Biochemist: What is the starting design, and how does it sit?

Structural biologist: It is a 93-residue minibinder against a Deinococcus HTH HARE-type domain-containing protein. All structures and binding outcomes here are computed predictions, not measurements.

Biochemist: The target sequence is: MKHAWQYVLKAAKTLHAQGQATFSPQQIVEVALGLGWAGKPQTVQHHVCNQMRADISNAPYPYLDYLGSATYRLNEEGKRAAEGL

The starting binder is: NLLKDGNEVIFVISGKSYIPFEKQKDAIDHAKDMGFSDEEIKEALESVKAEGDYKPVLIKEYETDDGTYELYFMLVPRKDLKKELRILRRLFQ

Structural biologist: The binder's first helix sets H30 against target N50, M34 against H46 and C49, and D33 against P25, A70 and Y72. Binder strands bring I19 to target N50 and I56, and Y62, T64 and Y69 to H46. The binder's loop residue D65 hydrogen-bonds to target K40 and T43.

Biochemist: Does I13T/E63R make the binder less effective?

Structural biologist: Yes, far less, by prediction. Position 13 makes no lasting contact either way. R63 gains a backbone hydrogen bond to target K40, but its neighbours Y62 and T64 lose interactions with target H46. Placing a positive charge near a lysine may contribute.

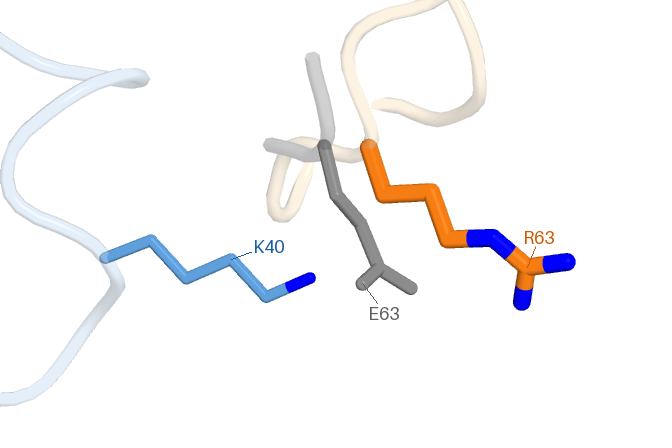
E63R beside target K40, with the old side chain gray, the new one orange and target residues blue. Dashes in these pictures mark polar contacts in a single prediction; the text follows the consensus of the predictions, so the two can differ.

Biochemist: Does D33Q/Q93S compromise recognition?

Structural biologist: Yes, predicted recognition suffers. D33 hydrogen-bonds to target Y72; the longer, neutral glutamine loses that bond and the P25 contact, leaning on Y66 instead. Position 93 only grazes target N58 in both designs, so I suspect D33Q.

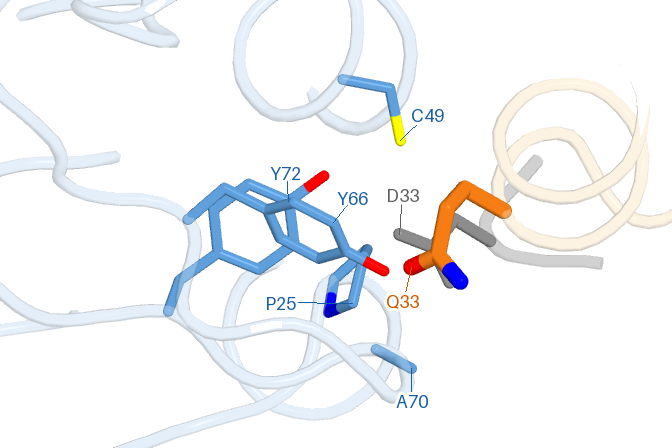
D33Q among target P25, C49, Y66, A70 and Y72.

Biochemist: Would D33Y/M34H/D65E be a gain or a loss?

Structural biologist: A large predicted loss, with no reliable placement of the binder. The original residues touch target Y72, C49 and T43 respectively, so several footholds change at once and blame cannot be assigned.

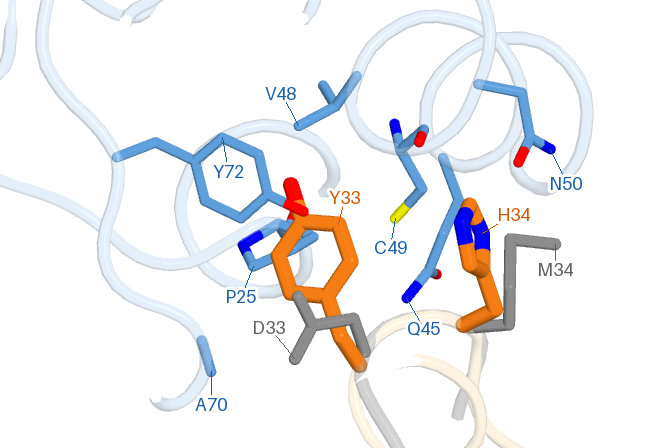
D33Y and M34H laid onto the incumbent's pose, near target Q45, C49, N50 and Y72.

Biochemist: Does Y54N/E84M leave the binder less effective?

Structural biologist: No, it is predicted to be more effective, and becomes the incumbent. Neither the loop position 54 nor position 84 in the third helix holds onto the target, before or after, so contacts do not explain this.

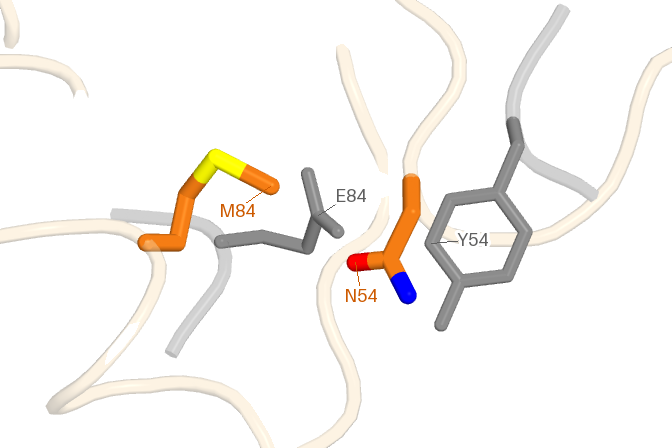
Y54N and E84M, with no target residue close enough to draw.

Biochemist: Is recognition compromised by Y18K/H30Q?

Structural biologist: Yes, severely in the model. H30 rests against target C49 and hydrogen-bonds to N50, whereas glutamine only skims them. K18 loses the tyrosine's faint contact with target N58, and the binder shifts. Histidine's ring may supply a combination of packing and bond geometry that a flexible amide cannot.

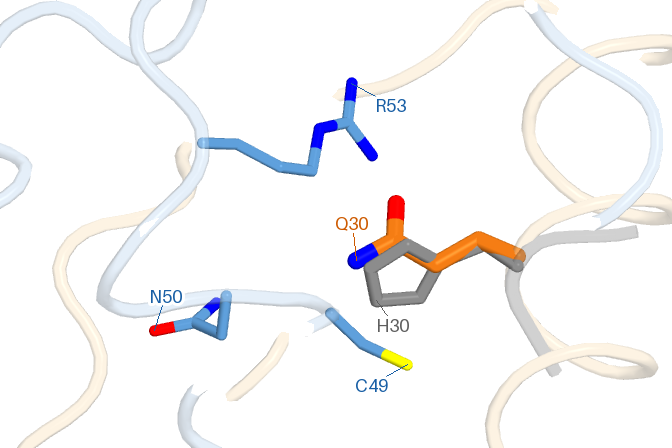
H30Q beside target C49, N50 and R53.

Biochemist: Is D33K/D66S a gain or a loss?

Structural biologist: A large predicted loss, with no dependable pose. D66 only brushes target T43 and H47, so the likelier cause is the long, positive lysine where a short carboxylate bonded to target Y72.

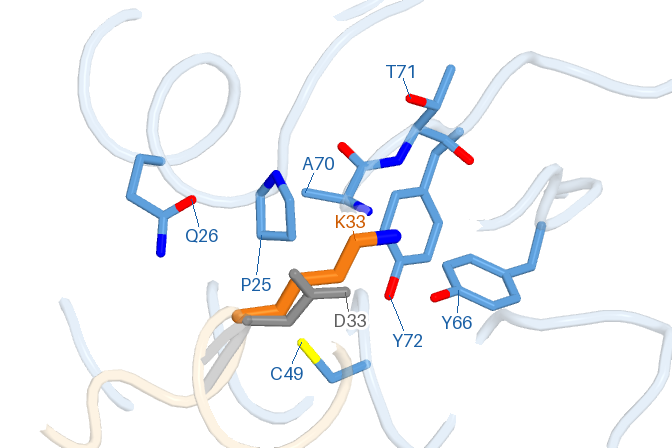
D33K laid onto the incumbent's pose, near target P25, Q26, A70 and Y72.

Biochemist: Does K25E/Y62F render the binder less effective?

Structural biologist: Yes, it is expected to bind less well. E25 loses the lysine's hydrogen bond to target S69. F62 still lies against target Q42 and H46 but, lacking a hydroxyl, drops the bonds to H46 and N50. Either swap could be responsible.

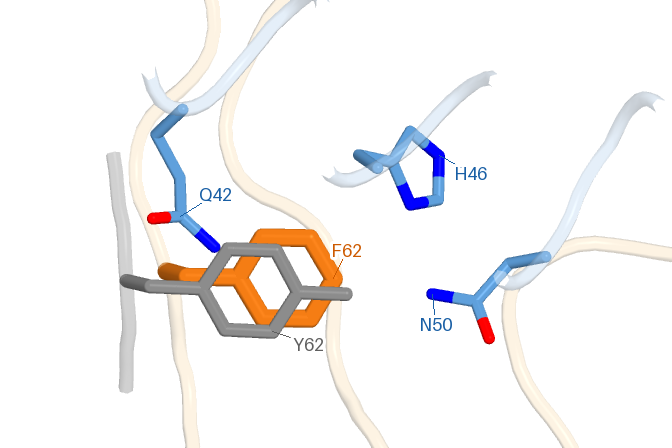
Y62F beside target Q42, H46 and N50.

Biochemist: Does A27I/T64D compromise recognition?

Structural biologist: No, predicted recognition improves, and this becomes the incumbent. Position 27 stays out of contact. D64 gives up the threonine's packing against target T43 and H46, only grazing A4, T43 and H47. The binder shifts, and its S14 now meets target N50 and hydrogen-bonds to Q51, while Y62 loses its bond to H46. The benefit may come from this reseating.

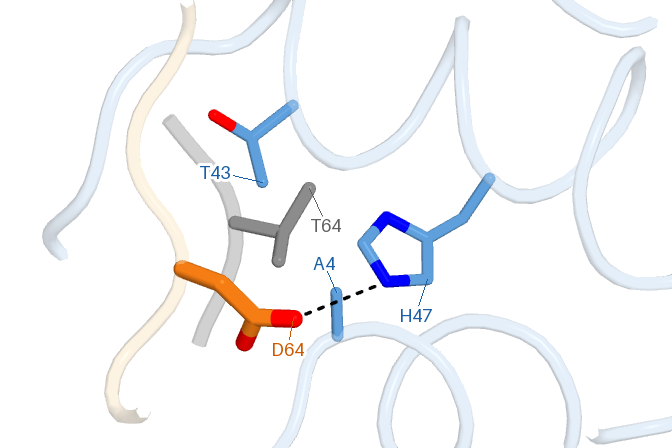
T64D near target A4, T43 and H47, with the old binder laid onto the new pose.

Biochemist: Would E8Y/S47A/R78K be a gain or a loss?

Structural biologist: A predicted gain, so all three swaps carry forward. None of these positions engages the target directly. However, binder E63 and D64 now lie against target M1, and D64 hydrogen-bonds to the A4 backbone. That grip on the target's N-terminus may help, though how the swaps produce it is unclear.

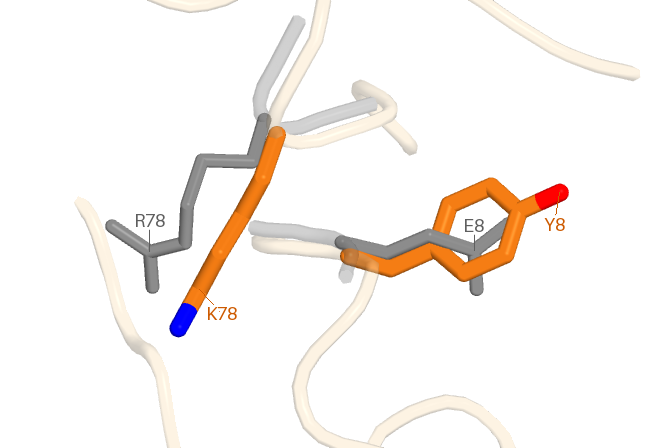
E8Y and R78K, with no target residue near enough to draw.

Biochemist: Is the binder less effective with I19L/H30E/E63D?

Structural biologist: Yes, far less in the prediction. L19 keeps the contact with target I56. E30 forms a salt bridge with target R53 but abandons C49 and N50, as glutamine largely did. The shorter D63 loses target M1 and T43. The new charge pair apparently cannot make up for these losses.

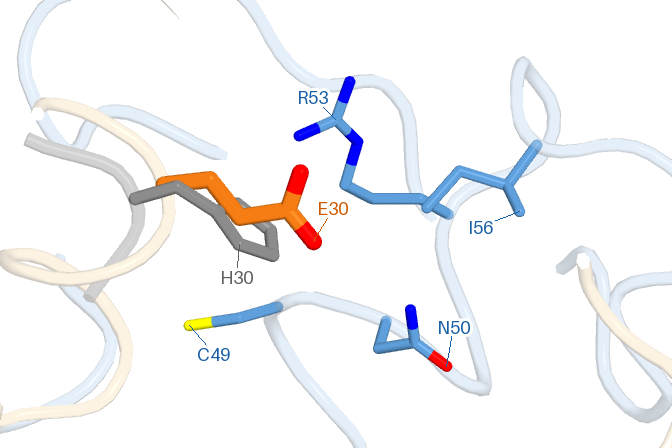
H30E among target C49, N50, R53 and I56.

Biochemist: Does S14N/I19V/Y62R compromise recognition?

Structural biologist: Yes, predicted recognition falls sharply. S14 hydrogen-bonds to target H46 and Q51, while asparagine makes no stable contact. V19 still reaches target I56, but R62 merely brushes H46, where the tyrosine covered Q42, T43 and H46. The pose moves, plausibly because both supports around target H46 go together.

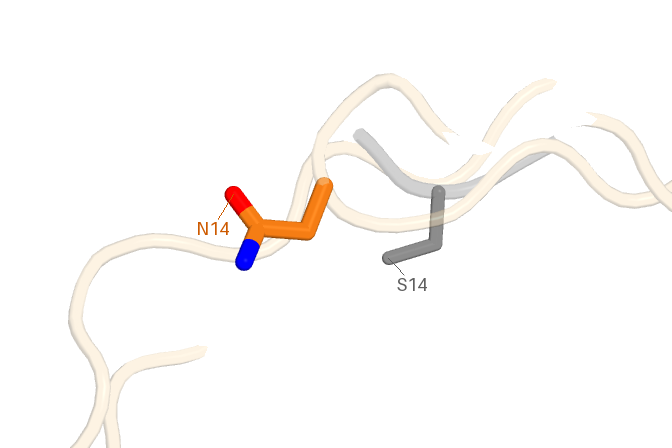
S14N with the old binder laid onto the new pose and no target residue close enough to draw.

Biochemist: D33M/D66N/L71T: gain or loss?

Structural biologist: A predicted loss. M33 nestles among target P25, Y66, A70 and Y72 but loses the hydrogen bond to Y72. In the incumbent, D66 bonds to target H3, W5 and Y61, and neutral asparagine keeps none of those bonds. Position 71 stays marginal. Both sites may prefer a carboxylate, a strong hydrogen-bond acceptor.

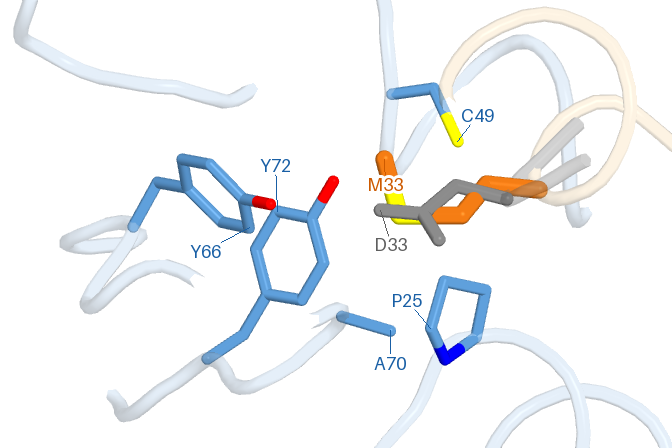
D33M among target P25, C49, Y66, A70 and Y72.

Biochemist: Does S14M/S17P/D65Q make the binder less effective?

Structural biologist: No, it is predicted to be about equally effective, and the incumbent stays. M14 loses serine's hydrogen bonds but, unlike asparagine, stays against target H46 and N50. P17 trades a bond to the target's N50 backbone for packing against N50, Q51, A59 and P60. Q65 leaves target M1 and K2 for W37. New packing may offset the lost bonds.

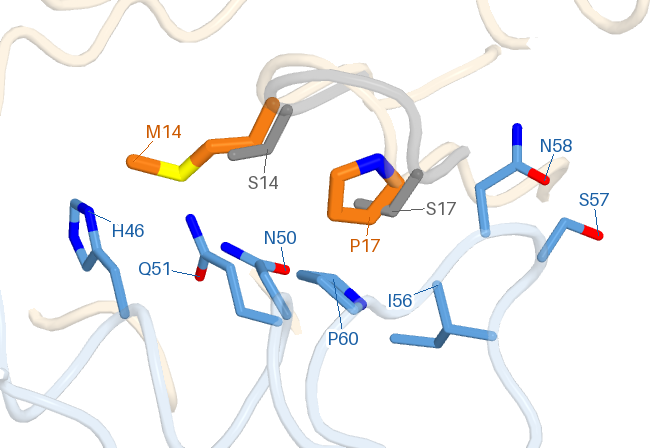
S17P and S14M near target H46, N50, Q51 and P60.

Biochemist: Is recognition compromised by I19P/D33R?

Structural biologist: Yes, badly: the prediction finds no convincing pose. Proline could disrupt the strand that presents position 19 to target I56, while arginine brings bulk and positive charge where aspartate bonded to Y72. Either might suffice.

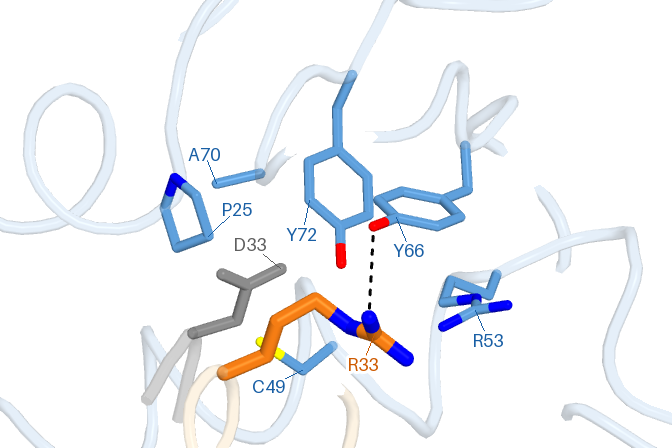
D33R near target P25, R53, Y66, A70 and Y72.

Biochemist: Would K32P/Y62F be a gain or a loss?

Structural biologist: A predicted loss. F62 keeps the tyrosine's contacts with target Q42, T43 and H46, and in this incumbent Y62 has no hydrogen bond to lose. P32 gains a backbone bond to target Q45, which lysine only grazed, but binder H30 lets go of C49 and N50. Proline may distort the first helix, although phenylalanine is not cleared.

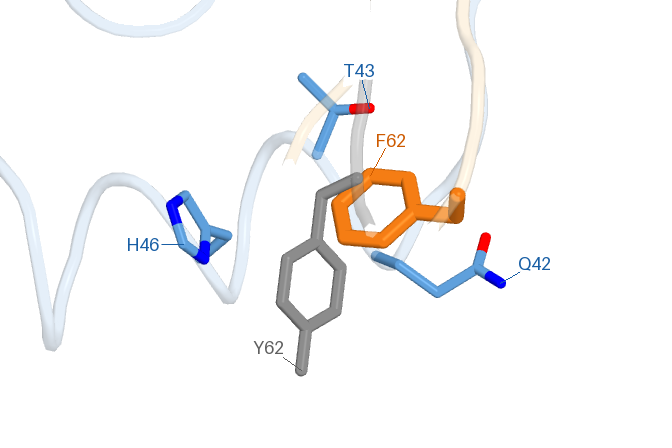
Y62F beside target Q42, T43 and H46, with the old binder laid onto the new pose.

Biochemist: Does K16L/I19L/M34Y render the binder less effective?

Structural biologist: Yes, far less by prediction, with no trustworthy pose. K16 bonds to target N58 through its backbone, and leucine at 19 preserved the I56 contact earlier. That points tentatively to M34Y: a rigid ring, like the earlier histidine, may not fit where flexible methionine meets target C49.

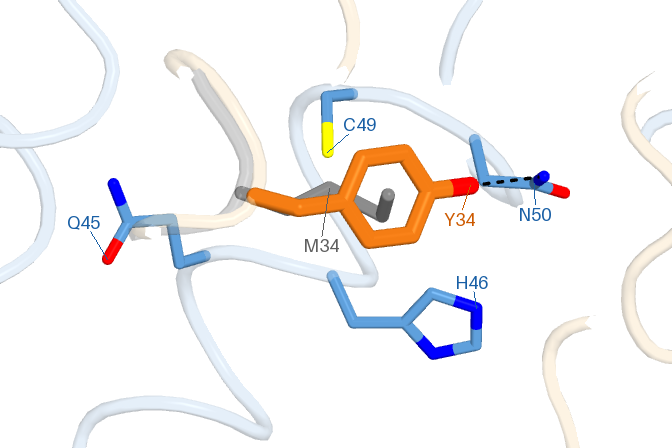
M34Y near target Q45, H46, C49 and N50.

Biochemist: Which design is best overall?

Structural biologist: The one carrying E8Y/A27I/S47A/Y54N/T64D/R78K/E84M, with a confidently modelled interface and far better predicted binding than the start. Of the swapped residues, only D64 touches the target. The sequence is: NLLKDGNYVIFVISGKSYIPFEKQKDIIDHAKDMGFSDEEIKEALEAVKAEGDNKPVLIKEYEDDDGTYELYFMLVPKKDLKKMLRILRRLFQ

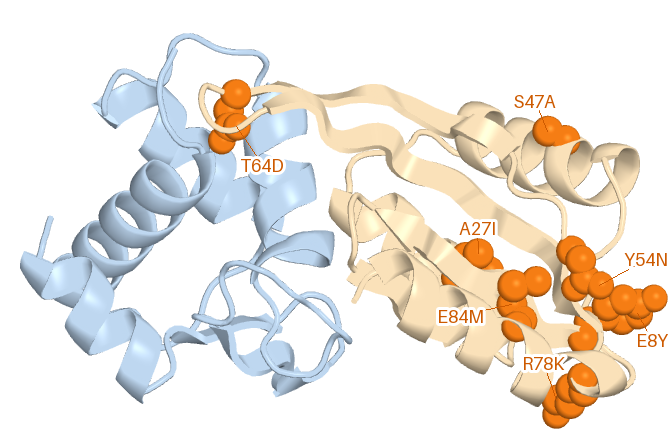
The final complex, with the target pale blue, the binder pale orange and side chains that differ from the start as orange spheres.

Biochemist: So what does this target want from a binder?

Structural biologist: The predictions favor covering the helical face around target H46, C49, N50 and Q51, with anchors on either side. On the binder's first helix, that means histidine at 30 for target C49 and N50, a short carboxylate at 33 for Y72, and flexible methionine at 34 for C49.

On the strands, they favor tyrosines at 62 and 69 against target H46, isoleucine at 19 against I56, and a residue at 14 that stays against H46 and N50, either serine or possibly methionine. The acidic run from binder E63 to D66 holds the target's N-terminus, with D66 supplying hydrogen bonds.

They disfavor longer or positive side chains at 33, rings at 34, replacing H30, and proline at 19 or 32. Since every swap came with others, these preferences remain inferences.